User: The target is isopentenyl-diphosphate Delta-isomerase from Corynebacterium: MTDVVVLSDPLGNPIGTALKATVHTTDTPLHLAFSCYVFNTQGQLLITRRALGKKTWPGVWTNSACGHLAPKESAREAVLRWVPHELGVSRVEDLCVGIADFEYKATDSSGVVEWEICPVFMALCEEEINPEKSEVDSFSWVHPAQLFDAVDATPFVFSPWMVKQLRDENFRAKLRDFATKHCR

The starting design is a 64-residue minibinder: VRRRRRRGETPREREIRRSRILRRFGVSEILEGLLGRFDFDEEDRRFLRRAAEREERRERRRRR

Co-folded model of the target and the binder:
Amino acid sequence: MTDVVVLSDPLGNPIGTALKATVHTTDTPLHLAFSCYVFNTQGQLLITRRALGKKTWPGVWTNSACGHLAPKESAREAVLRWVPHELGVSRVEDLCVGIADFEYKATDSSGVVEWEICPVFMALCEEEINPEKSEVDSFSWVHPAQLFDAVDATPFVFSPWMVKQLRDENFRAKLRDFATKHCR
Amino acid sequence: VRRRRRRGETPREREIRRSRILRRFGVSEILEGLLGRFDFDEEDRRFLRRAAEREERRERRRRR
Repeated sequence: MTDVVVLSDPLGNPIGTALKATVHTTDTPLHLAFSCYVFNTQGQLLITRRALGKKTWPGVWTNSACGHLAPKESAREAVLRWVPHELGVSRVEDLCVGIADFEYKATDSSGVVEWEICPVFMALCEEEINPEKSEVDSFSWVHPAQLFDAVDATPFVFSPWMVKQLRDENFRAKLRDFATKHCR
Repeated sequence: VRRRRRRGETPREREIRRSRILRRFGVSEILEGLLGRFDFDEEDRRFLRRAAEREERRERRRRR
């Protein structure tokens, strides 16, 4: 199957598809995606560095995993399909919503635009990760407070969507609560 | 301590946000999971619950 993204109108209605390989230009249409923040059982949150071959923001540090929705796929279904694949695990657990409505539009230094309706999730992973090298260059497990301080101090180091997501103090509280809930 | 929610949100922004939630999450996700685990204000909860219940009834009729 050809890999596609689902295009959206401003209200979130699906209005068609576009080829994933060519959708990102200087005039990228609004499409459907997700972000996911993955925790271990030690109270730590996974951050990843985007693979150097990524079209947008190559080599940039960001949240645990991002992906696009397939046609007729719910956001939850997309997370459960893609995140295990990207992180090289069999599954993630306790999938919760962090930000139910999130949209961003950003332009990287090459002029390529990203524009997504992109609900944000949290999940637990009890397995050792072995991420897909085509998606993830490197990774680190960090405590949420350390990430929050780093993003506040040097936001330009991180992806613009993670910076924007972590400006939401309610979301920060949910991340702390999720880490504590699963810390053993 | 009061939770800060959506201060400065216009009615149009609220409509867009609510529509996106309804479009991005399945009916059962909204009714059984999202509203119980997500921090919505009372107006959002009432709106989203009623909208999801209407869609659930329409889905049941289509399956008949």

How does it sit?

Advisor: All structures and effects described here come from a structure prediction model, and real binding may differ.

On the binder's first helix, I16 and S19 touch target L11, R17 and R20 reach target D101, I21 meets target A100, and R23 and R24 lie by target G12. Binder F25 rests against target V97, A100, P119 and F121. The second helix brings E29 to target R76, and the following loop sets F38 and F40 against target V97 and A100, respectively.

User: What does the mutant R17W/R20V do?

Advisor: R17 touches target D101, while R20 forms salt bridges with target D101 and E103 and a hydrogen bond to the target's P10 backbone. Predicted affinity falls, so the start remains the working design. No reliable pose emerges, perhaps because two positive charges are lost beside an acidic patch.

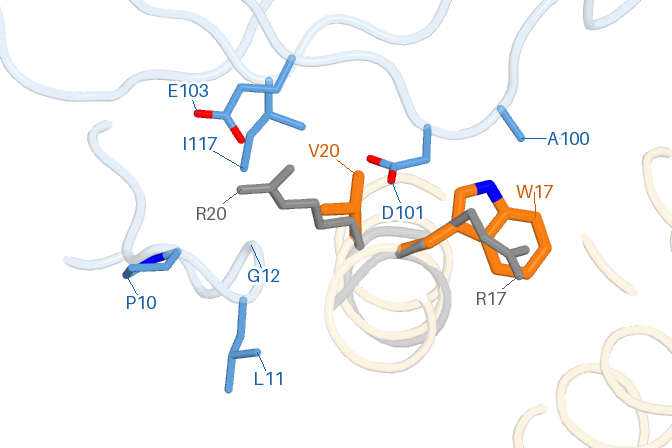
R17W/R20V near target D101 and E103, with old side chains gray, new ones orange and target residues blue. Dashes in these pictures mark polar contacts in a single prediction; a bond that most other predictions lack is treated as absent in the text.

User: What about R23N/R24L?

Advisor: R23 hydrogen-bonds to target N13; R24 bonds to the target's G12 backbone and touches target L32. Predicted affinity rises sharply, making this the working design. N23 keeps the bond to target N13 and adds one to the target's L11 backbone, while L24 nestles among target L32, A75, I117 and P119. Leucine probably suits that nonpolar pocket better than arginine, though neither replacement is tested alone.

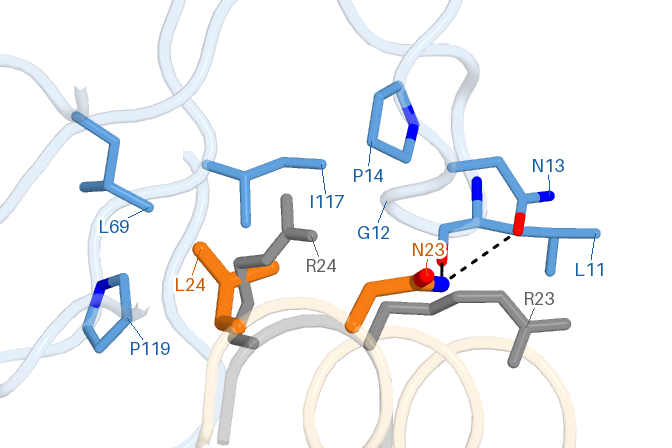
R23N/R24L beside target L11, N13, I117 and P119.

User: And R20W/L24I?

Advisor: R20 pairs with the target's acidic patch, and L24 occupies the pocket. The mutant comes out far behind in the prediction, with no dependable pose. Tryptophan cannot form salt bridges, and isoleucine branches closer to the backbone, so either could be responsible.

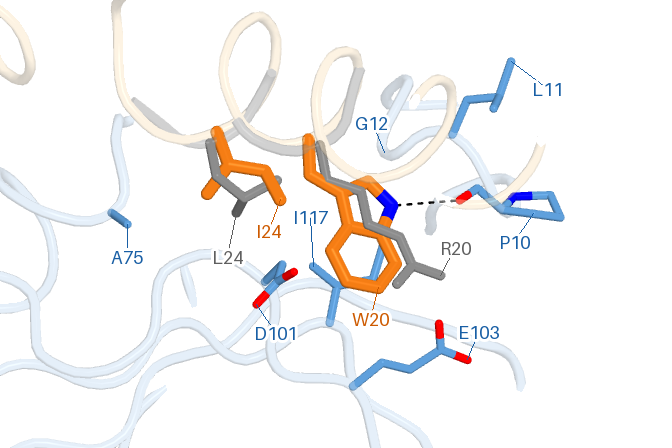
R20W/L24I with target A75, D101, E103 and I117.

User: How does I16P/E29D/R37W fare?

Advisor: I16 touches target L11, E29 lies against target R76, and R37 grazes target C96, V97 and K174. The combination is predicted to weaken binding greatly. Its placement is uncertain; proline disrupting the first helix is one plausible cause.

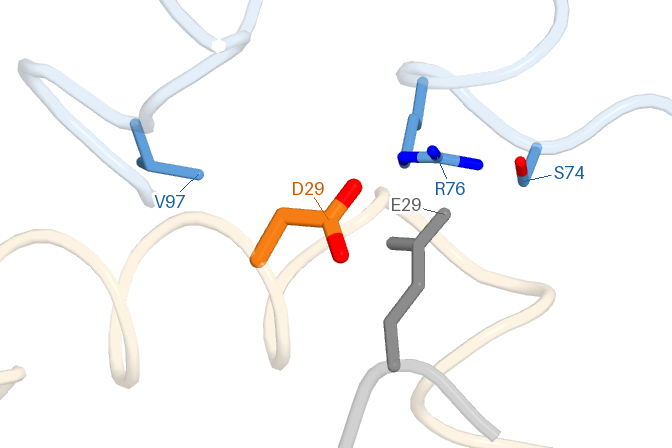
E29D near target S74, R76 and V97.

User: What happens with R20F/N23R/L24F?

Advisor: R20 holds the salt bridges, N23 bonds to target L11 and N13, and L24 sits in the pocket. Predicted affinity falls steeply, and no convincing pose remains. Lost charge pairing or a crowded pocket could explain it.

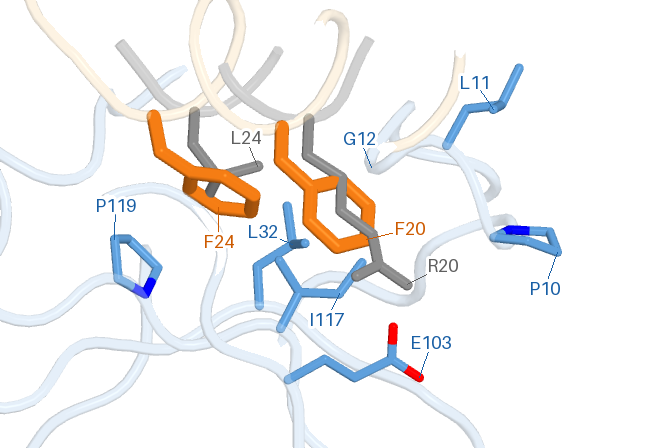
R20F/L24F among target L32, E103, I117 and P119.

User: And I16M/R20H/F25M?

Advisor: I16 meets target L11, R20 the acidic patch, and F25 the nonpolar surface around target F121. This set is predicted to be strongly deleterious, leaving the pose unresolved. Histidine is shorter than arginine and mostly uncharged, and methionine lacks phenylalanine's flat ring, so several contacts may suffer together.

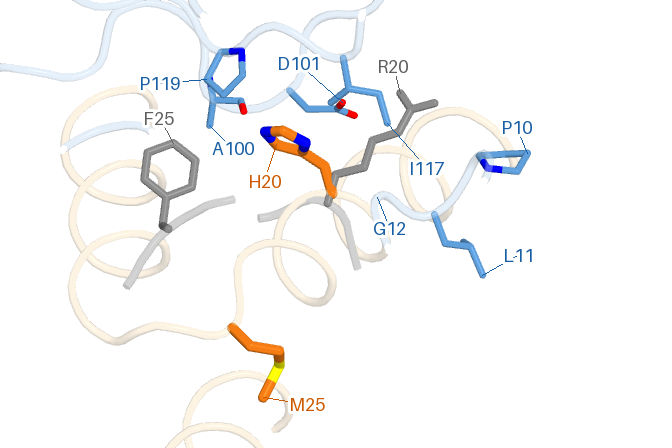
R20H/F25M near target A100, D101 and P119.

User: What does L24Q/F38P do?

Advisor: L24 fills the pocket, and F38 touches target V97 and A100. The mutant comes out behind in the prediction. Q24 still reaches target L32 and I117 but loses target P119, while P38 makes no lasting contact. A polar amide probably fits the pocket less well, though losing the ring may also matter.

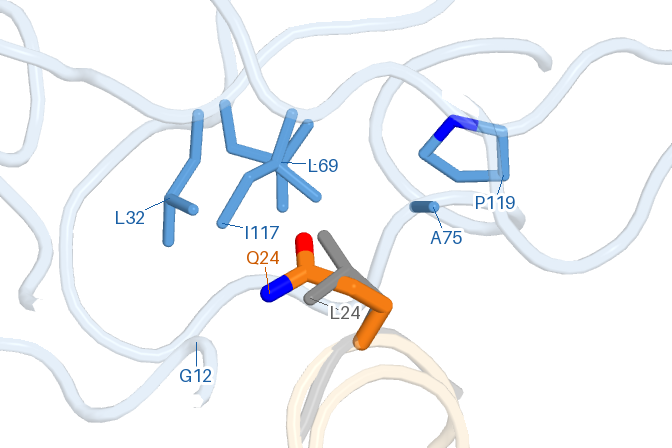
L24Q among target L32, A75, I117 and P119.

User: What about G33M?

Advisor: G33, on the second helix, has no stable contact with the target. The replacement is predicted to strengthen binding and joins the working design. M33 reaches target V97, likely covering nonpolar surface that glycine cannot; methionine also tends to favor a helix.

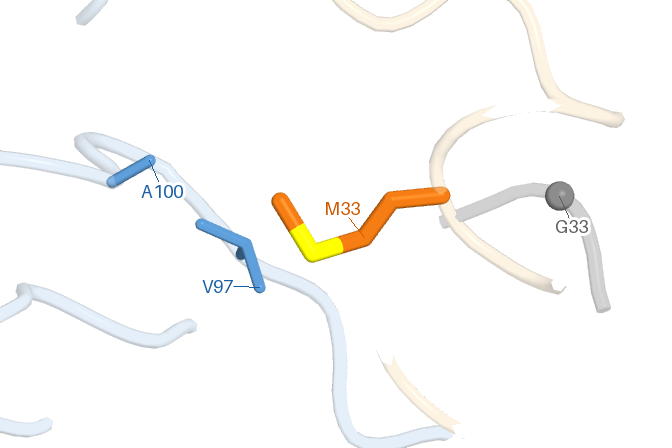
G33M beside target V97 and A100.

User: And V1I/R5G?

Advisor: Both residues sit in the binder's N-terminal tail, off the interface. The pair is predicted to be neutral and is not kept. The new residues also stay clear of the target, which probably explains it.

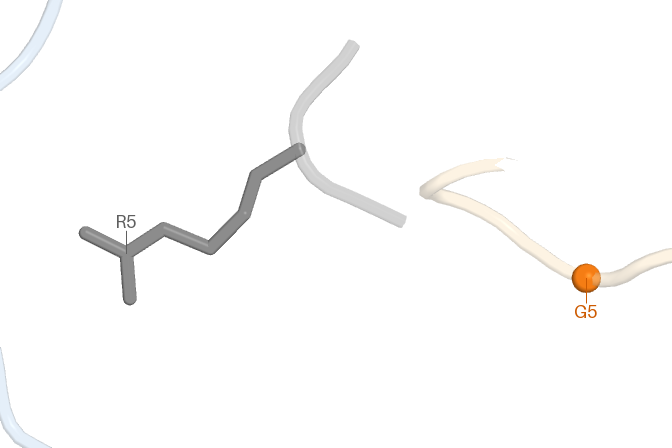
R5G, with no target residue close enough to draw.

User: How does L24P fare?

Advisor: L24 touches target L32, I117 and P119, and its backbone bonds to that of target A75. The replacement is predicted to diminish binding severely, and no reliable pose is found. Proline lacks both a backbone NH and leucine's reach, so it likely disturbs hydrogen bonding and underfills the pocket.

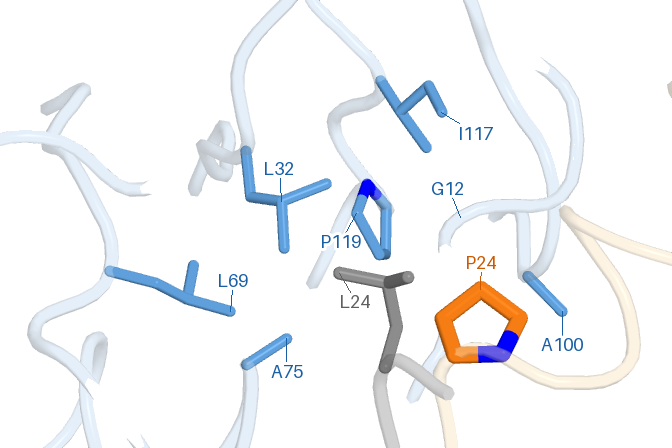
L24P with target L32, A75, I117 and P119.

User: What happens with S19A/F40L?

Advisor: S19 hydrogen-bonds to the target's L11 backbone; F40 has no persistent contact in the working design. Predicted affinity falls sharply. A19 still touches target L11 but loses the bond, and R20 stops packing against target D101. L40 stays off the target, and the contacts do not settle which replacement matters more.

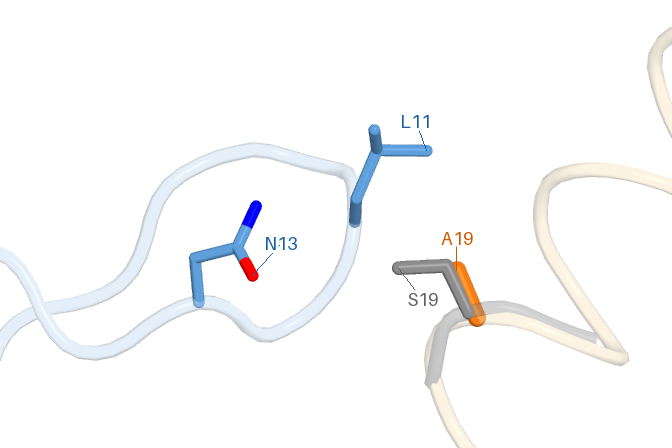
S19A beside target L11 and N13.

User: And R6P/S19A/R37D?

Advisor: Of these, only S19 engages the target, at L11. Predicted affinity is essentially unchanged, and the working design stays. A19 again loses the hydrogen bond, while P6 and D37 make no lasting contact. That bond may therefore be dispensable, pointing to F40L in the previous mutant, unless the other replacements here compensate.

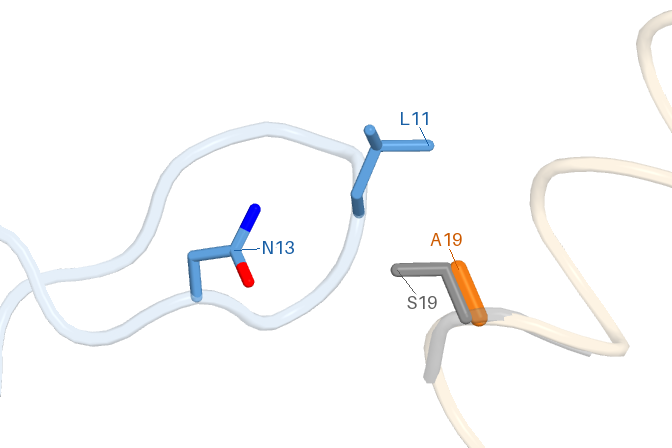
S19A in this mutant, near target L11 and N13.

User: What does E15I/R20T/E32K do?

Advisor: E15 and E32 only brush target L11 and R76, respectively, whereas R20 bridges target D101 and E103. The mutant comes out far behind in the prediction, without a trustworthy pose. Short, uncharged threonine probably cannot stand in for arginine, although the other replacements may contribute.

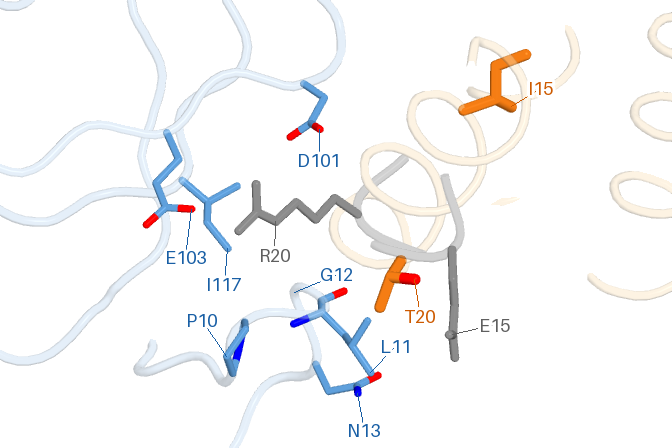
E15I/R20T near target L11, D101 and E103.

User: What about R2S?

Advisor: R2 lies in the tail, away from the target. The mutant comes out level in the prediction and is set aside. S2 finds no partner either, so the position seems to matter little.

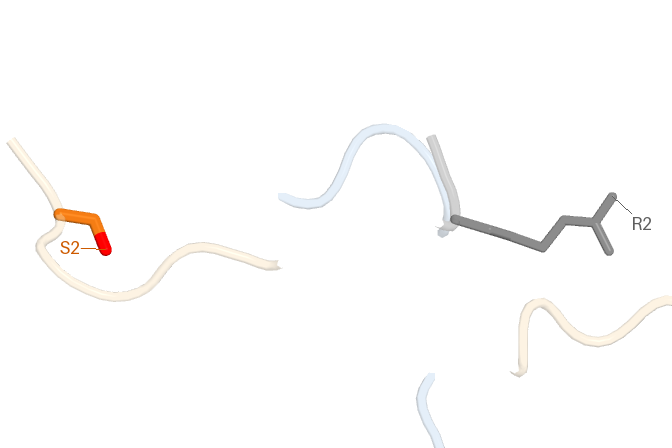
R2S, with no target residue within drawing range.

User: How does M33W/R37D/F38P fare?

Advisor: M33 touches target V97, R37 has no stable partner, and F38 rests on target V97 and A100. The combination is predicted to boost binding and becomes the working design. W33 spreads over target R76, L95, C96, V97 and F121 and hydrogen-bonds to the target's L95 backbone. D37 forms a salt bridge with target K174. Binder L34 gains target V97, while P38 leaves the interface and F25 loses target A100.

Tryptophan's broad ring and NH offer a likely explanation, since R37D and F38P each appear in earlier mutants without a gain. Still, no mutant isolates it.

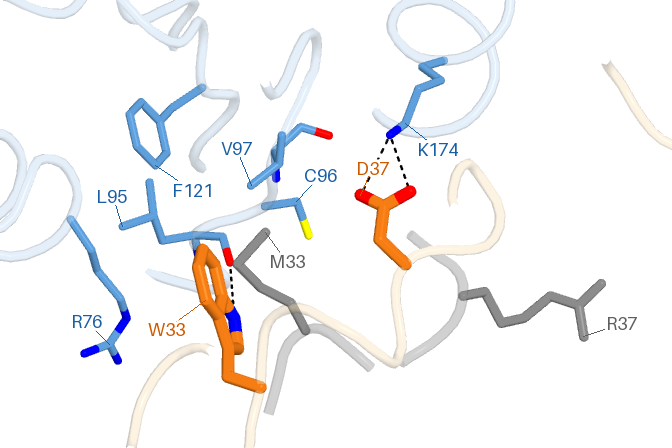
M33W/R37D with target R76, L95, V97, F121 and K174.

User: And R4Y?

Advisor: R4 is a tail residue with no regular target contact. The replacement is predicted to be neutral and is not carried forward. Y4 merely skims target N170, apparently too lightly to matter.

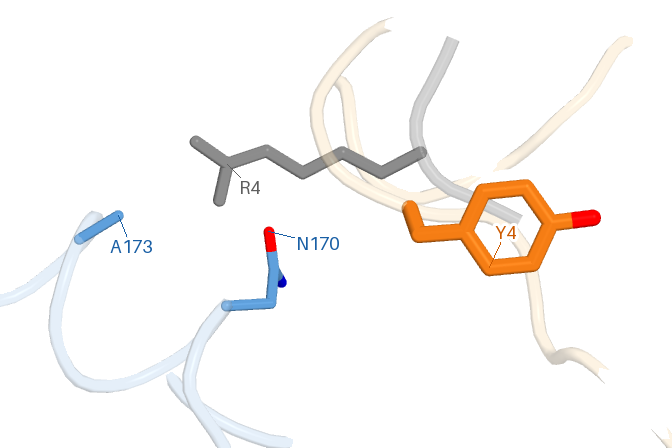
R4Y near target N170 and A173.

User: Which design is best overall?

Advisor: The one carrying R23N/R24L/G33W/R37D/F38P, which comes out far ahead of the start in the prediction and has a confidently modelled interface: VRRRRRRGETPREREIRRSRILNLFGVSEILEWLLGDPDFDEEDRRFLRRAAEREERRERRRRR

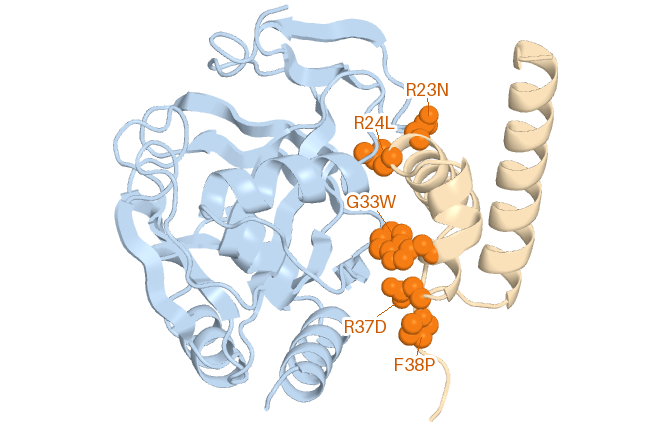
The final complex, with the target pale blue, the binder pale orange and side chains that differ from the start as orange spheres.

User: What does this target want from a binder?

Advisor: The predictions favor a nonpolar center with polar contacts around it. At the center are leucine at binder position 24, in the pocket of target L32, A75, I117 and P119; phenylalanine at 25, against target V97 and F121; and a large hydrophobic side chain at 33, with tryptophan in the best combination.

Around these, they favor arginine at binder position 20 for target D101 and E103. Every mutant replacing it falls behind, although each carries other replacements too. The best design also has N23 hydrogen-bonding to target L11 and N13, and acidic D37 and D39 pairing with target K174.

The predictions argue against proline at binder position 24 and, less directly, against polar or differently shaped side chains there and proline at 16. Binder F40 deserves caution despite its lack of contacts, while the replacements tried in the N-terminal tail offer no predicted gain.